Target, an archaeal carbonic anhydrase: MASGADVLADLLKGCEKFRACEPPLERARHAKGQSPKAAVLYCSDSREVAEKLFSCEKRGEIFGIRLAGNVASEEAIQSAVYAVEHLHVPLLLVLGHSGCGAVGAKKKGGDKKLEKLLSLVEPDEKLNVREQVKRLIANEVIAGHIEAGKLLVAGAIHDLETGSITELVRVSSDSIELRH

Starting antibody Fv: VH: EVQLVESGAEVKKPGASVKVSCKASGYTFDIYLIHWVRQAPGQRLEWMGWILFLSGATKYSQKFQDRVTITRDTSASTAYMELSSLRSEDTAIYYCARKDLFVYFFETGESTDGERYWGQGTLVTVSS VL: QSALTQPASVSGSPGQSITISCTGTSSDVSNYNVVSWFQQHPGKAPKLMLYDVSKRASGVSSRFSGSKSGNTASLTISGLQAEDEADYYCSSFDDDDERVFGGGTKLTVL

Folding the sequences together gives this model.
């Protein structure tokens, strides 16, 4: 059985392999800052890898906010506010997925060790996405950016078996689309 | 259909406060803003702020933020605007206006109404 | 520092077309498609005519059209009718995401 120390050593070795293959100029470019095209609130499930899912090959394209159950907790909302207010992202996407462990735990009556987390989770994957969208847009900074036409907030579901993403909801100002 | 009915005209003395109500009816979606906009005689429209009705989240105009408070009562479907420390230049018609955020539900094809609806206006006169 | 400048008045004869301009003092209008136009008859609340620069609100005649070029938005009313006589306001957002209104344009139909 691999110990935590063995796993850490493997991860550090993986970092050296990545560093060895990464062009120094590209590494220096990323050190100067970030300009993501979207903020994505998605599940901590190890099978959800937003950059791969959206074919975002270059580093820095996604501002990731990850919590079990893709919940809009207080800290997740603050992370979204940072992306909207300071990074000026035009899209805030809530991405749920089929077979979510947190949703499953909620369906089965909860788990005392996860009580705070599961209080934010709905017992249906699609309903859960809609609820997290609702929590995000209840924030005055996020609502203000939507109202001003600077931000689209959307919710979607990733089916782990088919690989498909199905849109569930969009929220925008009366202008419907982002400004151009 | 959405209707907005504001409270009646008011006459106030300088230094007093006024609270105007705006009752909304006829709507099932809960993601909308109530804006407050005023118009002094012969003057342009001035935006004062909004409230996101469901959450109570607000945004205020920098001009009014020290004197205006926007609240709501969800059980009465009513928004309120209170302006304090009134001066004669606050004499104006105060409008509430509903603006729905555009919400589209892909599973059902339902969407919110994109129409803006205005109350009839409330005249507030500030005189000594 | 954002302001929306409109002409104080415009006039036209029945059947003519007229255009009302709305110019921002910064990049407000040029950078944003969030421009709305309101019609206001005396003693009445404003009525939304156009949003998103050019999209007509429900029930608004196709005689009303809108466009944008640079930092100037325009409302065009074709086939003028007597009932078009009103005040017209443009609206957009400033750099602090606060809604701002133009000074208004009085349209007279002669």
């Amino acid at each position: 059985m691999a110990s935590g120390a063995d796993v850490l050593a493997d991860l550090l070795k993986g970092c050296e392999k990545f560093r060895a293959c990464e062009p120094p100029l590209e590494r220096a470019r990323h050190a100067k800052g970030q300009s993501p095209k979207a903020a994505v609130l998605y599940c901590s499930d190890s099978r959800e890898v937003a950059e791969k899912l959206f074919s975002c090959e270059k580093r820095g394209e996604i501002f990731g906010i990850r919590l079990a159950g893709n919940v809009a907790s207080e800290e997740a909302i603050q992370s979204a506010v940072y992306a909207v207010e300071h990074l000026h992202v035009p899209l805030l996407l809530v991405l749920g997925h089929s077979g979510c462990g947190a949703v499953g735990a909620k369906k089965k009556g909860g788990d005392k060790k996860l009580e705070k987390l599961l209080s934010l989770v709905e017992p249906d994957e699609k309903l859960n996405v809609r609820e997290q969208v609702k929590r995000l847009i209840a924030n005055e900074v996020i609502a203000g950016h939507i109202e001003a036409g600077k931000l689209l907030v959307a919710g979607a579901i990733h089916d782990l078996e088919t690989g498909s993403i199905t849109e569930l909801v969009r929220v925008s100002s009366d202008s419907i689309e982002l400004r151009h | 259909e959405v209707q907005l009915v504001e409270s009646g005209a008011e006459v106030k003395k300088p230094g007093a406060s006024v609270k105007v109500s705006c009752k909304a009816s006829g709507y099932t979606f809960d993601i909308y803003l109530i804006h407050w906009v005023r118009q002094a005689p012969g003057q342009r429209l001035e935006w004062m702020g909004w409230i996101l009705f469901l959450s109570g989240a607000t945004k205020y105009s920098q001009k009014f933020q020290d004197r205006v408070t926007i609240t709501r009562d969800t059980s009465a479907s009513t928004a309120y605007m209170e302006l304090s420390s009134l001066r004669s230049e606050d004499t104006a018609i105060y409008y509430c206006a509903r603006k729905d955020l555009f919400v589209y539900f892909f599973e059902t094809g339902e969407s919110t109404d994109g129409e803006r609806y205005w109350g009839q206006g409330t005249l507030v006169t500030v005189s000594s | 520092q954002s302001a929306l400048t409109q002409p104080a008045s415009v006039s036209g004869s029945p059947g003519q077309s007229i255009t009302i301009s709305c110019t921002g003092t910064s990049s407000d209008v040029s950078n944003y498609n969030v421009v709305s136009w309101f019609q206001q008859h005396p003693g009445k609340a404003p009525k939304l005519m156009l949003y998103d620069v050019s999209k007509r609100a429900s029930g608004v005649s196709s005689r009303f059209s809108g466009s944008k070029s640079g930092n100037t938005a325009s409302l065009t009313i074709s086939g003028l009718q007597a009932e078009d006589e009103a005040d017209y306001y443009c609206s957009s957002f400033d750099d602090d995401d606060e809604r701002v209104f133009g000074g208004g344009t009085k349209l007279t139909v002669l």

The site spans a helical stretch from Lys126 to Ala148, a strand from Glu167 to Ser173, and adjoining loops. CDR-H3 pairs with the strand through its backbone, while heavy- and light-chain residues converge on Glu147. Antibody residues carry H: or L: and are numbered sequentially along each chain; unprefixed residues are the target's. All structures and effects on binding come from computation, not measurement. Each variant is built on and compared with the incumbent, the best design so far.

The first variant combines H:L54N and H:Y104F. H:Leu54 rests against Lys134, and H:Tyr104 shares a backbone hydrogen bond with Arg170. With both mutations, recognition is predicted to deteriorate. H:Phe104 keeps that bond and adds Leu178, but H:Asn54 only grazes Ala138. Lost nonpolar contact at 54 may be responsible, though neither mutation is tested alone.

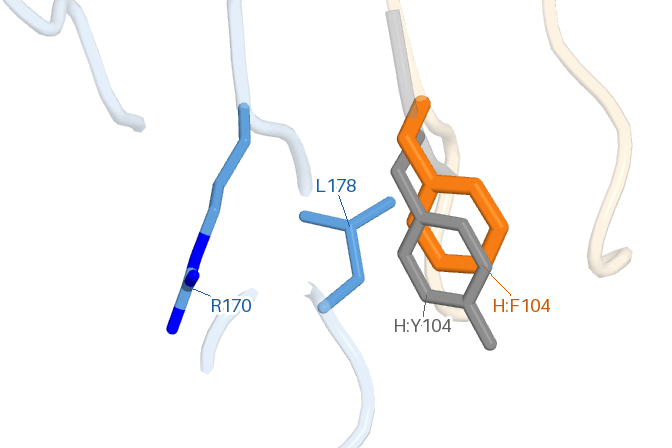
H:Y104F beside Arg170 and Leu178, with the old side chain gray, the new one orange and target residues blue. Here and below, any dashes link polar atoms that lie close in one sampled model; the text goes by what most predictions agree on, which may be fewer bonds.

H:L101N is paired with L:Y32V. H:Leu101 lies against Ile146 and Val171, and L:Tyr32 against Lys150. All told, this variant binds far more weakly in the model. H:Asn101 retains only Val171, and L:Val32 has no lasting contact. A polar amide probably suits this hydrophobic patch poorly, although losing the tyrosine may also matter.

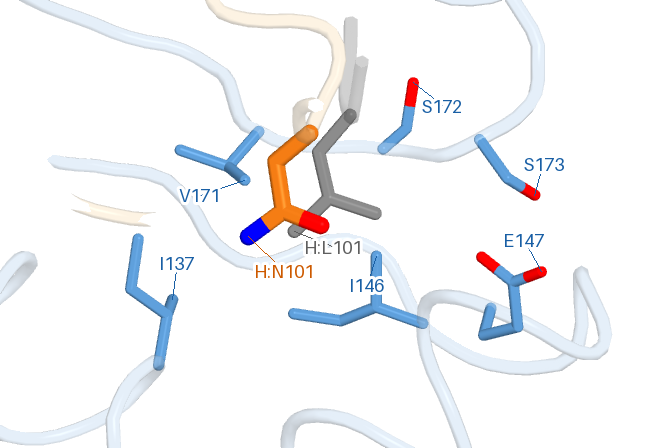
H:L101N with Ile137, Ile146 and Val171.

H:L101V alone shortens the same leucine over Ile146 and Val171. Computation predicts much weaker binding. Valine scarcely reaches either residue, and Asp174 loses its salt bridges to H:Lys99 and H:Arg116. Hydrophobicity without reach appears insufficient here.

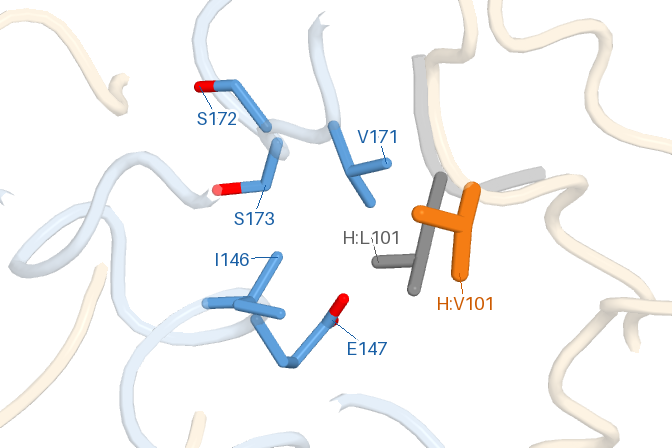
H:L101V with Ile146, Val171 and Ser172.

H:L33Y replaces a CDR-H1 leucine that touches Glu147. The result is a predicted improvement, and the variant becomes the incumbent. Tyrosine keeps the Glu147 contact, extends to Ala143 and hydrogen-bonds to its backbone. A ring tipped with a hydroxyl seems to supply both surface and a polar anchor, outweighing a lost H:Lys99 salt bridge to Asp174.

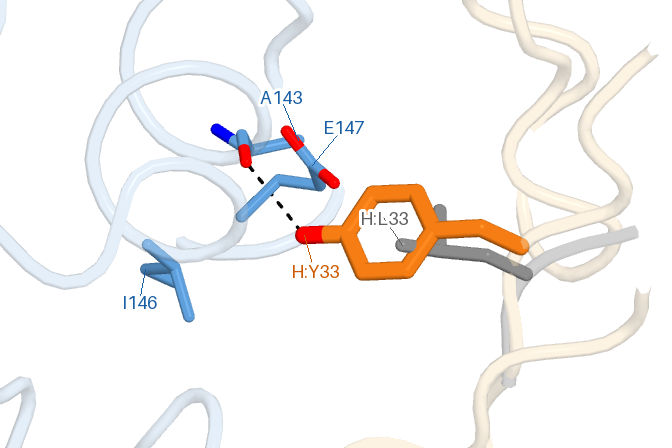
H:L33Y with Ala143, Ile146 and Glu147.

L:Y51F removes the hydroxyl from a framework tyrosine lying against Asp174. The computed verdict is neutral, so tyrosine stays. Phenylalanine makes the same contact, suggesting that the hydroxyl contributes little.

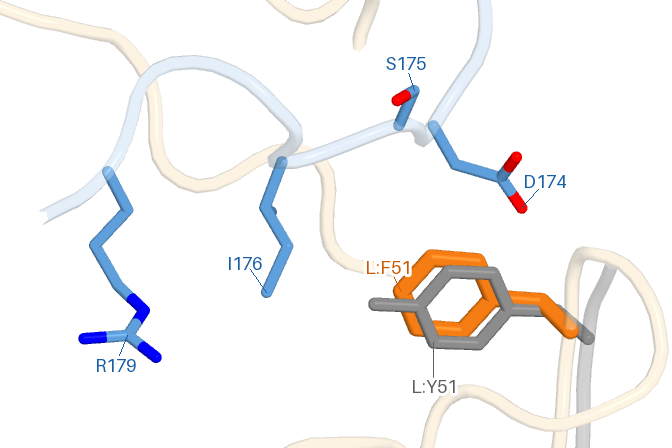
L:Y51F with Asp174, Ser175 and Ile176.

H:S55T adds a methyl group to a serine that touches Ala138 and hydrogen-bonds to its backbone. Predicted affinity slips. Threonine still touches Ala138 but loses the bond despite having a hydroxyl, and neighboring H:Leu54 loses contact with Lys134 and Ala138. The branch may prevent the loop from settling closely.

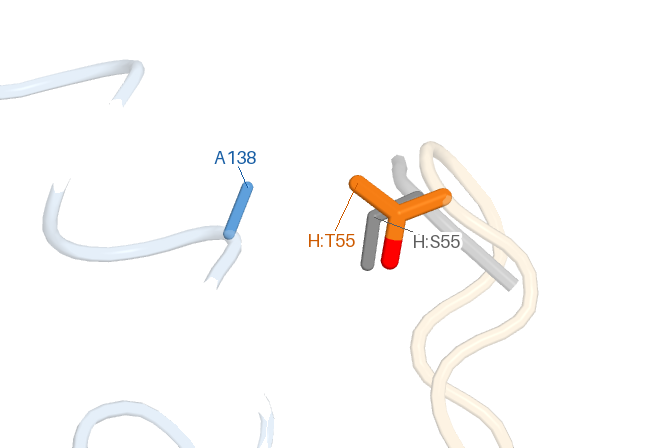
H:S55T beside Ala138.

L:F93K puts a positive charge where a CDR-L3 ring covers Glu147 and Ala148. Recognition is expected to suffer. Lysine forms a salt bridge with Glu147 but gives up Ala148. Since that glutamate already has polar partners, another may be worth less than the ring's nonpolar cover.

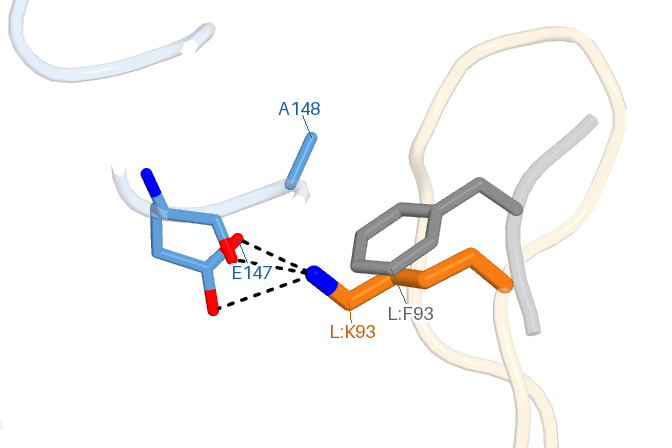
L:F93K with Glu147 and Ala148.

H:F102L alters a residue that pairs its backbone with Ser172 and lays its ring against Asp174, Ser175 and Leu178. This variant binds about the same in the model and is not retained. Leucine preserves the backbone bond and touches Ser175 and Ile176, so an aromatic ring seems optional.

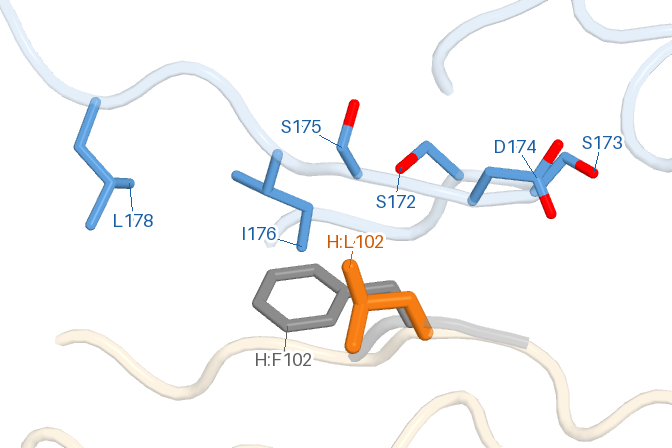
H:F102L with Ser172, Asp174, Ser175, Ile176 and Leu178.

L:F93V and L:R99Q together replace the ring over Glu147 and Ala148 and an arginine that forms a salt bridge with Glu147. Binding is predicted to weaken. L:Val93 reaches only Ala148, and L:Gln99 makes no persistent contact. Both positions thus let go of Glu147, a plausible cause, although their shares cannot be separated.

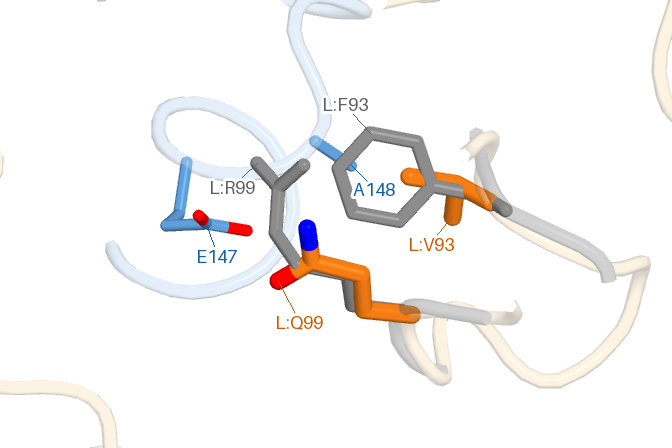
L:F93V and L:R99Q with Glu147 and Ala148.

H:S55I exchanges the serine bonded to the Ala138 backbone for a branched hydrophobe. The prediction is a large regression from the incumbent. Isoleucine touches Ala138 but has no hydroxyl to offer, and H:Leu54 again loses Lys134 and Ala138. Together with threonine, this suggests a position suited to a small, unbranched hydrogen-bond donor.

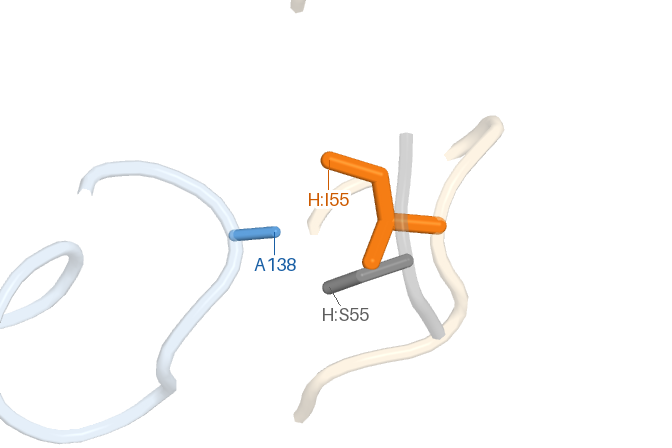
H:S55I beside Ala138.

H:L52I moves the branch point of a leucine resting on Ala138. The computed verdict is a heavy loss. Isoleucine keeps Ala138 and adds Ala143, but H:Trp50 no longer presses against Gly144 and Glu147, nor H:Leu54 against Ala138. Branching near the backbone may unsettle these neighbors, though the contacts hardly explain so large an effect.

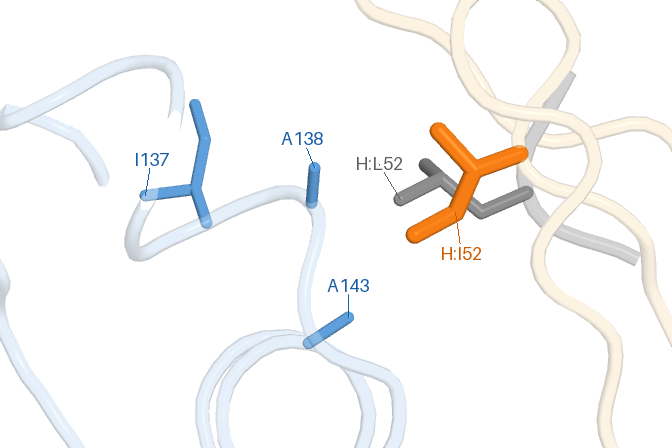
H:L52I with Ile137, Ala138 and Ala143.

H:L54V accompanies H:R116D. In the incumbent, H:Leu54 touches Lys134, Ile137 and Ala138, while H:Arg116 forms a salt bridge with Asp174. Modelled affinity falls sharply. H:Val54 merely brushes Lys134, and H:Asp116 finds no stable partner. Shorter reach and a reversed charge near an acidic residue could each contribute.

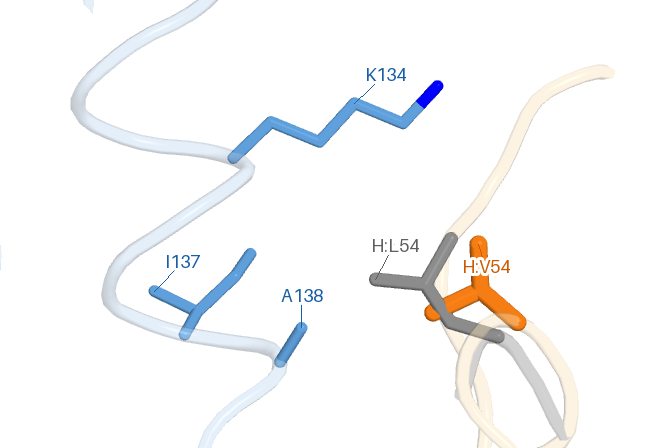
H:L54V with Lys134, Ile137 and Ala138.

H:L101F is combined with L:D97N. H:Leu101 contacts Ile146 and Val171; L:Asp97 lies against Lys150 and forms a salt bridge with it. Recognition is predicted to improve, and both mutations join H:L33Y in the incumbent. H:Phe101 keeps the leucine's partners and adds Ile137 and Ala143. L:Asn97 trades the salt bridge for hydrogen bonds to His145 and Lys150, and also touches Gly144 and Ala148. Fuller coverage of the hydrophobic patch would fit the losses with asparagine and valine at 101, but either mutation could account for the gain.

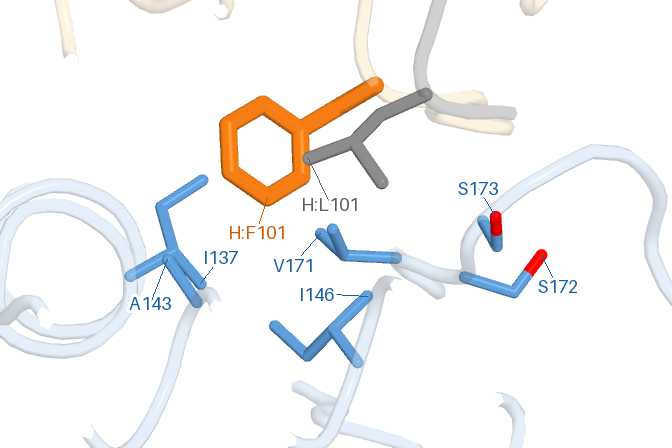
H:L101F with Ile137, Ala143, Ile146 and Val171.

H:T28S trims a threonine that has no sustained target contact. In the model this variant binds essentially no differently, and the incumbent stands. Serine likewise stays clear of the target, which probably explains the indifference.

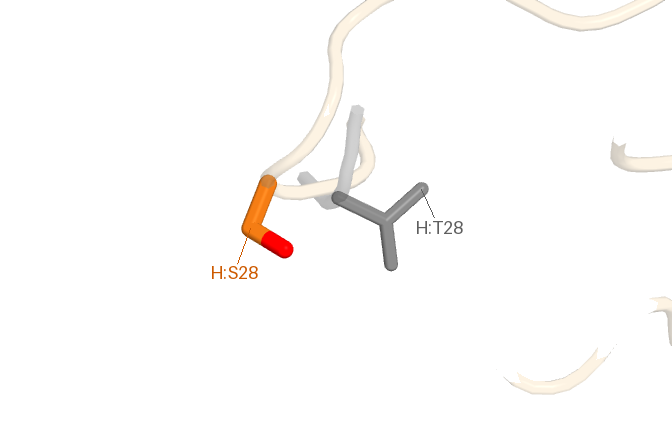
H:T28S, with no target residue near enough to be drawn.

The best design carries H:L33Y, H:L101F and L:D97N. It is predicted to bind far better than the start, with a confidently modelled interface.

Final sequence: VH: EVQLVESGAEVKKPGASVKVSCKASGYTFDIYYIHWVRQAPGQRLEWMGWILFLSGATKYSQKFQDRVTITRDTSASTAYMELSSLRSEDTAIYYCARKDFFVYFFETGESTDGERYWGQGTLVTVSS VL: QSALTQPASVSGSPGQSITISCTGTSSDVSNYNVVSWFQQHPGKAPKLMLYDVSKRASGVSSRFSGSKSGNTASLTISGLQAEDEADYYCSSFDDDNERVFGGGTKLTVL

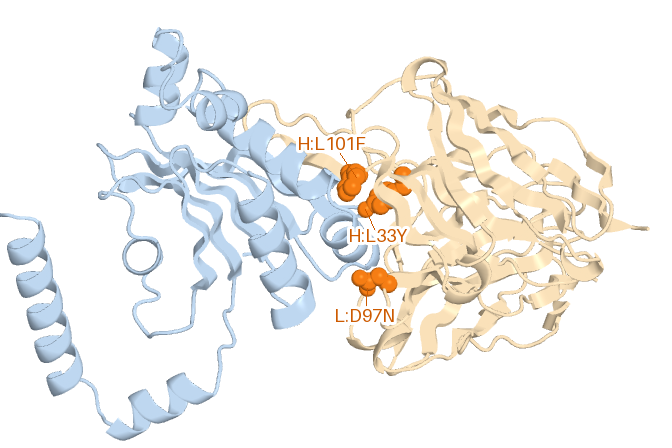
The final complex, with the target pale blue, the antibody pale orange and side chains that differ from the start as orange spheres.

Against this target, the predictions favor a large hydrophobe at H:101 over Ile137, Ala143, Ile146 and Val171, and a tyrosine at H:33 reaching the Ala143 backbone. Glu147 is best served by polar partners such as H:His35 together with aromatic cover from L:Phe93. Beside Ala138, the preference is for serine at H:55 and leucine at H:52. With less certainty, because they were changed only in pairs, the predictions also favor leucine at H:54, asparagine at L:97 and arginine at H:116 opposite Asp174.

Backbone pairing of H:102, H:104 and H:106 with Ser172, Arg170 and Leu168 persists throughout, and conservative changes at H:102, L:51 and H:28 appear tolerated. The predictions argue against short or polar side chains at H:101, branching near the backbone in this part of CDR-H2, and trading the L:93 ring for another salt bridge.